Designing a nanobody against an SsgA family regulator

The target is a sporulation and cell division regulator of the SsgA family, and the binder is a nanobody of 113 residues. Every structure and binding outcome here is computed, and none is measured.

Target sequence: MPRDPLPAPSDASLAATPTGGDEEGSTAAPAAVEEVLTMRIALGEEAVGEVSTRFRFDPQRPYEVLLTFHLGRPDEADWVFSRELLRDGLTTLSGQGDVKLWPAYCPCHGATLHVALESPHGSALLEVAKSKVQDWLDRTYAQVSEAAEASCGPTDAQLAALLAGGFPTD

Starting nanobody: QVQLQESGGGLVQAGGSLRLSCAASGNTPSNEIIGWYRQAPGKEREFVAAIFSEGSTYYADSVKGRFTISRDNAKNTVYLQMNSLKPEDTAVYYCASLGEGYWGQGTQVTVSS

Predicted starting complex, target first:
């Protein structure tokens, strides 16, 4: 029997619950930035599948991004990454443990981001167009800049502690 | 600015072993990611293995446990040790500097049953 294409959510994923900056709180809360991107995954020998994945950024939690793999299927899987981890993966190896991200360029698919996920249930290597992820991230940084994120967010120690709780616990 | 040359391909019986080499010349970036990809006739080029600048590695599930990627920094060469070869491993193998998009010309590996 083939293994599930995506492992269960990892406890190594970075998650945070910071509050965003307050400079726009006097009128209306900004909307979340969402986009559904098609990723590619190897499903076995010679087989390649497509995985619809929602990328979501909530400006009130600007340290994190939420990826929902297999969107709309019973085997949907939520993974929370730090926004910085995803951004760094566009230029170099980022992440450790259960999640690794790195860039690649090849003639067949152009510039891609590789997303490697590991869990006790299995492993998956997904690929997505680098430019589409970069464009989506640029929209998130236009909403909450890197500087605004840093001035209001948790320390590295607090961020690590928040990630130990995982998603979707209580 | 980086030139990559693969070597070590050839014909081998199923169950056998080969060691591929990827020699790099020119200026290599400090954050270089070297990967091996392979392409069988009529199929897309697929990921095999990568070695990162800090020394960690990652393998496709289809080769995990059978292939080992390593680096000799003194020789500026990355190796792919391929054990327990199967006919399904038959392909042209390419090494690449992934962050820069430089690719070698490829080396043929043929595994006979």

Residues are numbered sequentially along each chain, without an antibody numbering scheme. The site lies mostly on the target's strands, which present Lys100, Trp102 through Cys106, His109, His114, Ala116, Glu118 and Ser123 through Leu125. Loops add Glu45, Glu46, Thr92, Leu93 and Pro107. The nanobody meets this surface with both its framework and its CDR loops. Each step makes one replacement in the parent sequence, meaning the best design so far.

Step 1. What is the expected binding outcome of changing Glu100 to Gly in the binder's CDR3?

Result: Probably greatly diminished binding. Glu100 has no lasting contact with the target, yet the Gly variant cannot be placed reliably. The contacts do not explain this, though glycine's flexibility may unsettle the short loop. Glu100 stays.

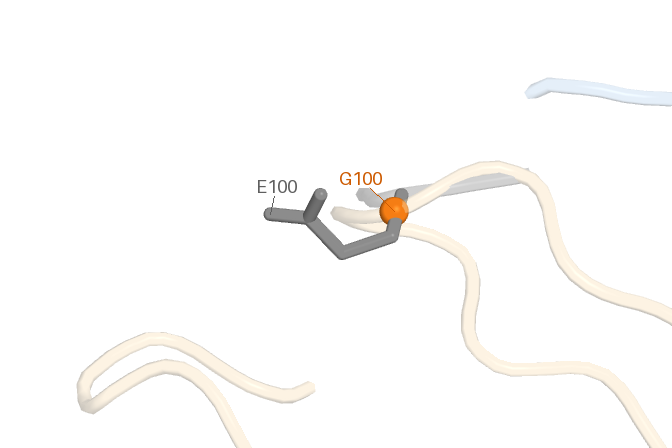
Glu100 to Gly, laid onto the parent's pose, with the old side chain gray, the new residue orange and no target residue (blue in these close-ups) near enough to draw. Each close-up shows one of several predicted models, with close polar atoms joined by dashes; the text follows the consensus of the predictions, so the two can differ.

Step 2. Were the binder to carry Phe52 to Asp in CDR2, how would it fare relative to the parent sequence?

Result: Likely far worse. Phe52 rests against the target's Leu93 and Trp102, whereas the Asp variant has no dependable pose. A small, charged carboxylate is presumably a poor substitute for an aromatic ring on this hydrophobic patch. Phe52 is retained.

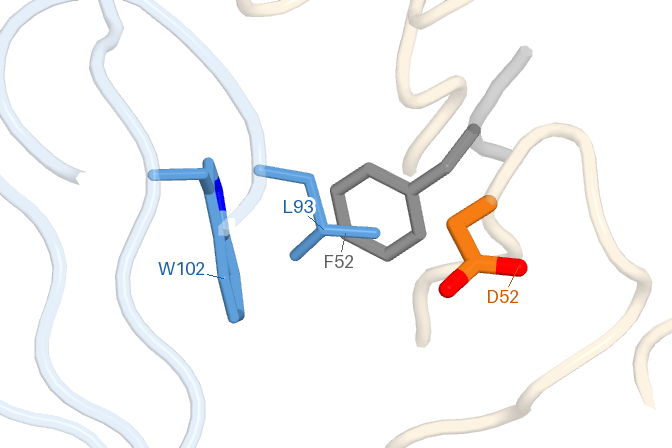
Phe52 to Asp, with the target's Leu93 and Trp102.

Step 3. Does the variant with Ile33 to Leu in CDR1 retain less affinity than the parent sequence?

Result: Yes, it is predicted to retain much less. Ile33 only grazes the target's Leu93, Trp102 and Pro103, but with Leu the binder's placement becomes uncertain. The two side chains are isomers, which suggests that shape matters here: isoleucine branches nearer the backbone. The replacement is dropped.

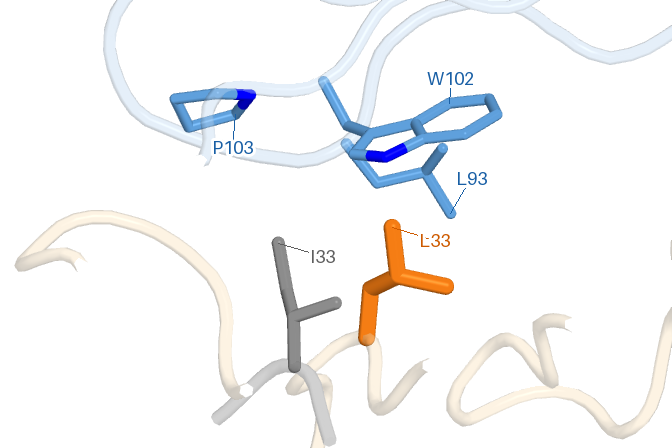
Ile33 to Leu, with the target's Leu93, Trp102 and Pro103.

Step 4. Does Ser56 to Thr in CDR2 strengthen the binder's hold on the target?

Result: No, predicted binding gets much weaker. Ser56 just brushes the target's Lys100, and the Thr variant finds no convincing pose. Threonine keeps the hydroxyl and adds a methyl group, so crowding is possible, although so faint a contact cannot establish it. Ser56 stays.

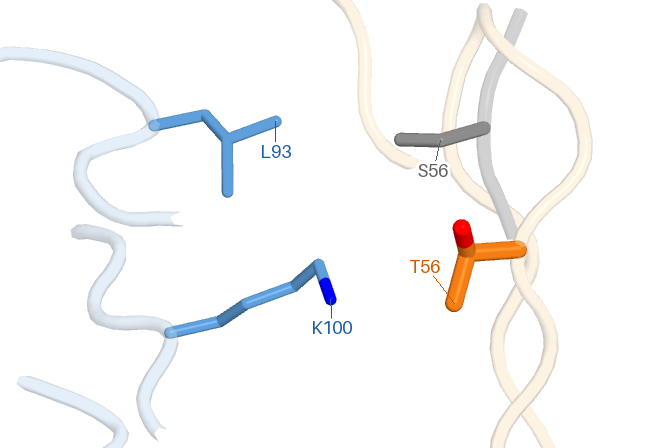
Ser56 to Thr, with the target's Leu93 and Lys100.

Step 5. What binding outcome is expected from Tyr58 to Leu in CDR2?

Result: Probably diminished binding. Tyr58 lies across the target's Trp102, Ala116 and Leu125, while the Leu variant cannot be positioned with confidence. Leucine is hydrophobic too, but it likely lacks the reach and flat face needed to cover this patch. The parent sequence is unchanged.

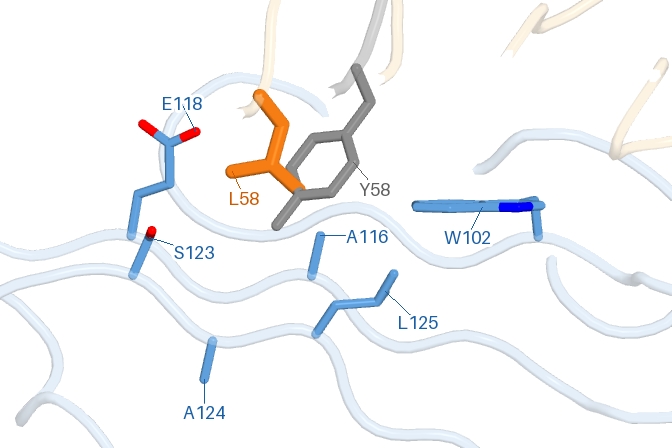
Tyr58 to Leu, with the target's Trp102, Ala116, Glu118, Ser123, Ala124 and Leu125.

Step 6. With Leu98 to Met in CDR3, how would the binder compare with the parent sequence?

Result: Likely better. Leu98 sits against the target's Ala104. Met98 keeps that contact, reaches Trp102 as well, and forms a hydrogen bond between its backbone and that of the target's Tyr105. Elsewhere, the binder's Lys64 gains a salt bridge to the target's Glu118. Methionine's longer, unbranched side chain may fit the surface more easily and let the backbones meet. Met98 joins the parent sequence.

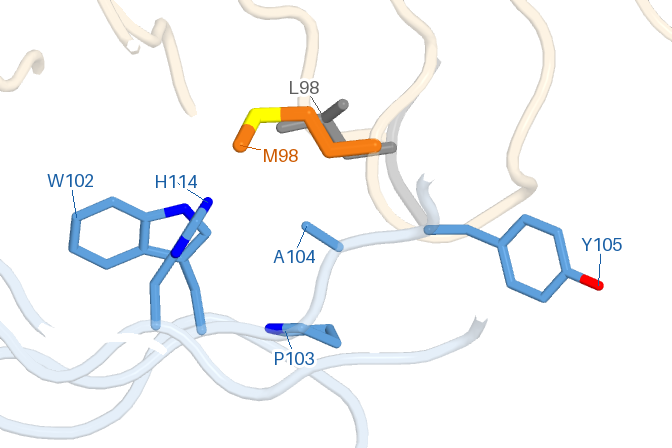
Leu98 to Met, with the target's Trp102, Pro103, Ala104, Tyr105 and His114.

Step 7. Does the variant with Phe52 to Trp have less affinity than the parent sequence?

Result: Yes, much less is predicted. Phe52 nestles against the target's Leu93 and Trp102, but the Trp variant yields no trustworthy pose. Aromatic character alone is apparently not enough, and the larger indole may not fit. Phe52 stays.

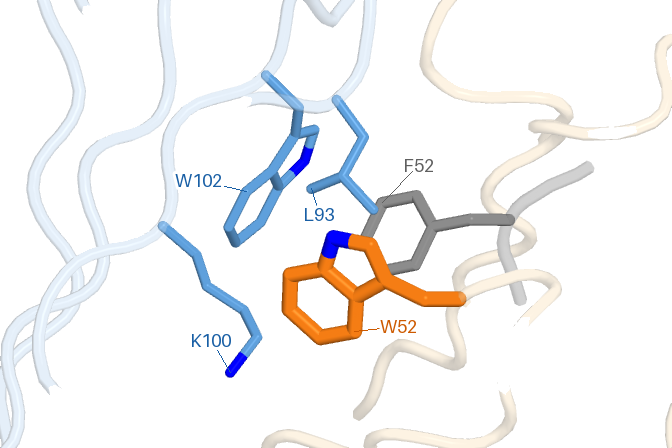
Phe52 to Trp, with the target's Leu93, Lys100 and Trp102.

Step 8. Does Gly101 to Asn in CDR3 tighten the binder's grip?

Result: No, binding is expected to weaken. Gly101 hardly meets the target's Tyr105, and Asn101 presses against it. However, the binder loses the Met98 backbone hydrogen bond to Tyr105, along with its Asp61 hydrogen bond to the target's Ser123 and its Lys64 salt bridge to Glu118. Making room for a side chain may shift the whole binder, at a cost greater than the local gain. Gly101 is kept.

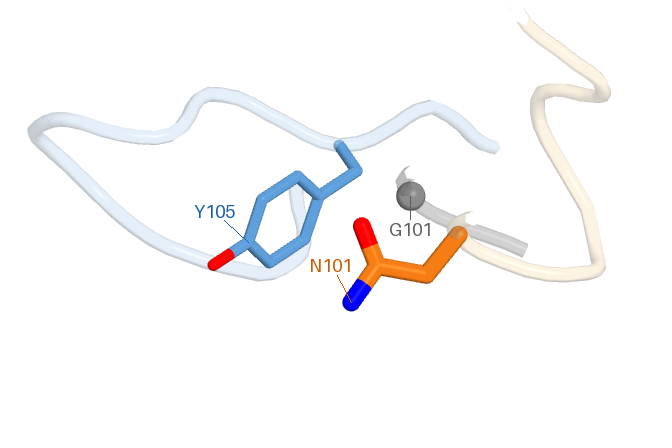
Gly101 to Asn, with the target's Tyr105.

Step 9. What is the expected effect on binding of Glu54 to Asp in CDR2?

Result: Probably improved binding. Both residues only skim the target's Leu93, so the contacts leave the gain unexplained. Aspartate has the same charge on a shorter side chain and may suit the turn of the loop. Asp54 is carried forward alongside Met98.

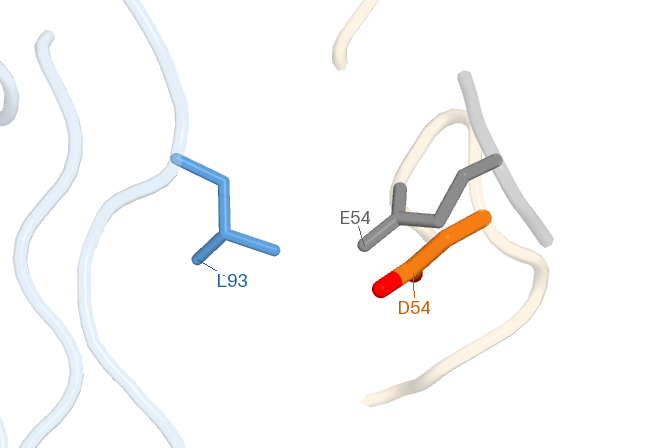
Glu54 to Asp, with the target's Leu93.

Step 10. Were the binder to carry Glu32 to Pro in CDR1, how would it fare against the parent sequence?

Result: Likely far worse. Neither residue touches the target consistently. The binder's Trp103 gains contact with the target's Cys106, but the binder's Ile33, which leans on the target's Pro103 in the parent, loses that contact. Proline restricts the backbone and may pull its neighbor out of position. Glu32 remains.

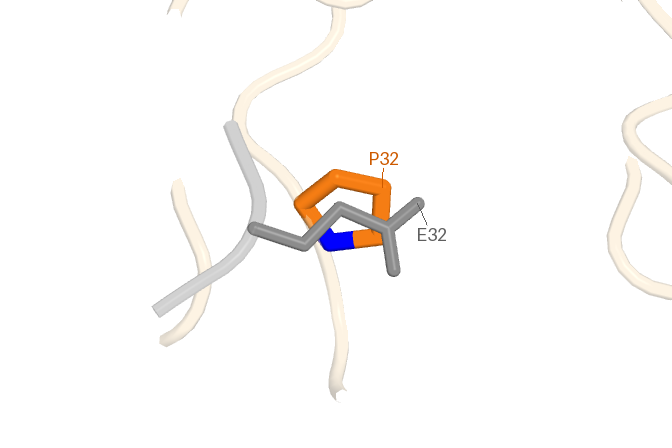
Glu32 to Pro, with no target residue close enough to draw.

Step 11. Does the variant with Gly99 to Asp in CDR3 retain less affinity than the parent sequence?

Result: No, it is predicted to have more. Gly99 lightly touches the target's Pro103 and Ala104, and Asp99 is just as lightly in touch with Pro103 and Tyr105. The binder's Trp103 also comes to rest on the target's Cys106, although that contact appears in step 10 too and so is no guarantee of a gain. A short side chain may steady the loop without crowding the target. Asp99 enters the parent sequence.

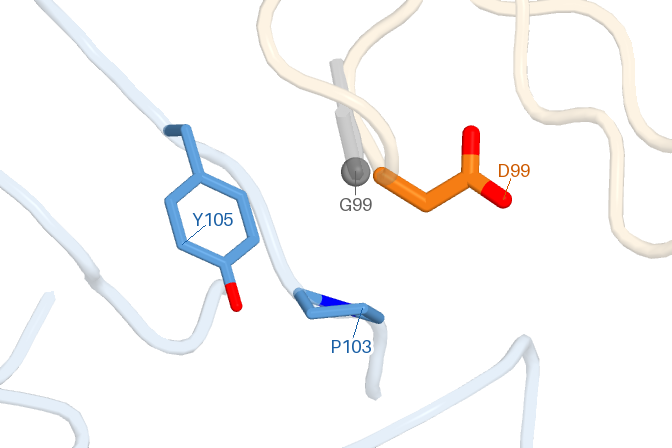
Gly99 to Asp, with the target's Pro103 and Tyr105.

Step 12. Does Phe52 to Ser strengthen the binder's hold?

Result: No, modelled binding gets much weaker. Without the ring that covers the target's Leu93 and Trp102, the binder has no reliable placement. Serine is uncharged, so charge is unlikely to be the whole story in step 2. Taken with the Asp and Trp variants, this points to a need for a hydrophobic side chain of about phenylalanine's size. Phe52 is retained.

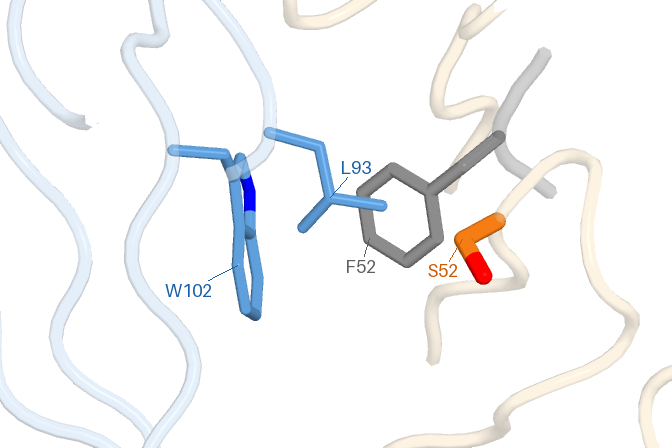
Phe52 to Ser, with the target's Leu93 and Trp102.

Step 13. What binding outcome is expected from Ser56 to His?

Result: Probably greatly diminished binding. In the current parent, Ser56 grazes the target's Leu93 and Lys100, and the His variant leaves the pose unresolved. Both Thr and His are larger than Ser, which suggests that there is little spare room here. Ser56 stays.

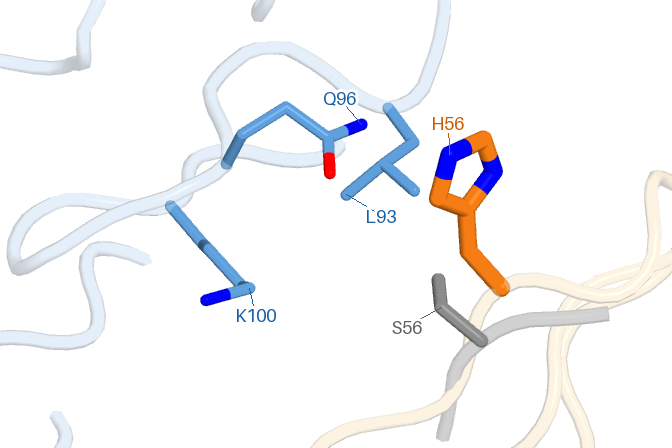
Ser56 to His, with the target's Leu93, Gln96 and Lys100.

Step 14. With Asp99 to Glu, how would the binder fare relative to the parent sequence?

Result: Likely worse. Where Asp99 brushes the target's Pro103 and Tyr105, Glu99 bears directly on Pro103, and the binder's Ile33 loses its own contact with that proline. The binder's Lys43 also loses its salt bridge to the target's Glu46, and its Glu88 parts from the target's Glu45. Since the charge is unchanged, the extra length probably nudges the binder out of position. Asp99 is kept.

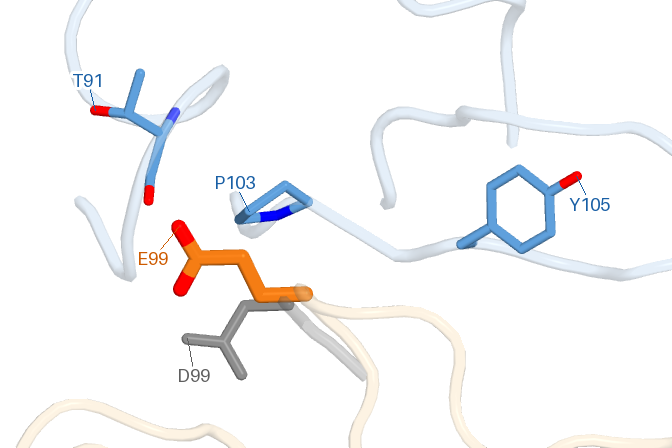
Asp99 to Glu, with the target's Thr91, Pro103 and Tyr105.

Step 15. Does the variant with Tyr58 to Asp retain less affinity than the parent sequence?

Result: Yes, the prediction is for far less. The tyrosine ring covers the target's Trp102, Ala116 and Leu125, and the Asp variant has no credible pose. Leucine at least remains hydrophobic, whereas aspartate gives up the ring and brings a charge to a nonpolar patch, which may explain its steeper fall. Tyr58 stays.

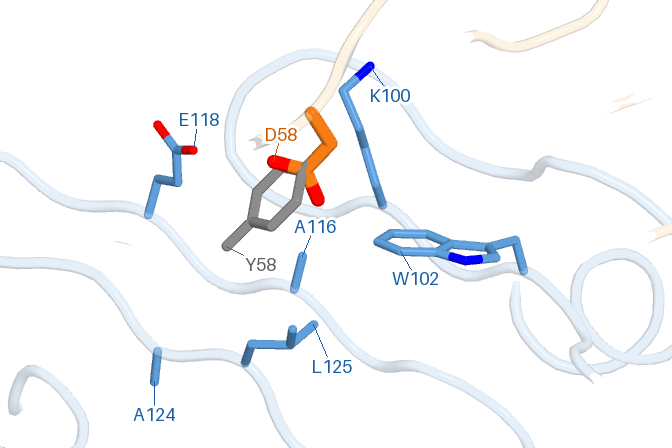
Tyr58 to Asp, laid onto the parent's pose, with the target's Lys100, Trp102, Ala116, Glu118, Ala124 and Leu125.

The best design overall combines Leu98 to Met, Glu54 to Asp and Gly99 to Asp. It is predicted to bind far better than the starting nanobody, and its interface is modelled with confidence.

Final nanobody: QVQLQESGGGLVQAGGSLRLSCAASGNTPSNEIIGWYRQAPGKEREFVAAIFSDGSTYYADSVKGRFTISRDNAKNTVYLQMNSLKPEDTAVYYCASMDEGYWGQGTQVTVSS

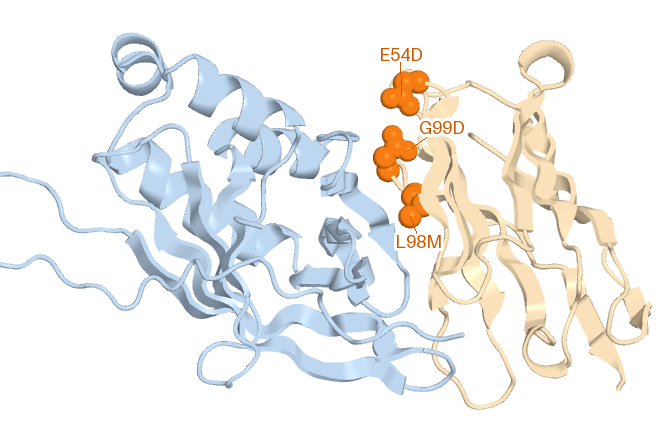
The whole final complex, with the target pale blue, the binder pale orange and the side chains that differ from the start as orange spheres.

What does this target want from a binder? The predictions favor a close hydrophobic fit around its Trp102, supplied by the binder's Ile33, Phe47, Phe52, Tyr58 and Met98. They prefer a branched isoleucine at 33, a phenyl ring at 52, a broad aromatic at 58 and a flexible methionine at 98. Both Met98 and the binder's Trp103 also hydrogen-bond to the backbone of the target's Tyr105.

Polar framework contacts complete the modelled interface, although no step tests them directly. The binder's Tyr37, Glu44 and Asp61 hydrogen-bond to the target's His114, His109 and Ser123, respectively, and its Lys43 forms a salt bridge with the target's Glu46.

At the margins, the predictions favor short side chains on the binder: Asp at 54 and 99, Ser at 56 and Gly at 101. They argue against resizing the ring at 52, removing the ring at 58, adding bulk at these margins, and introducing Pro at 32 or Gly at 100, even though those two positions make no steady contact with the target.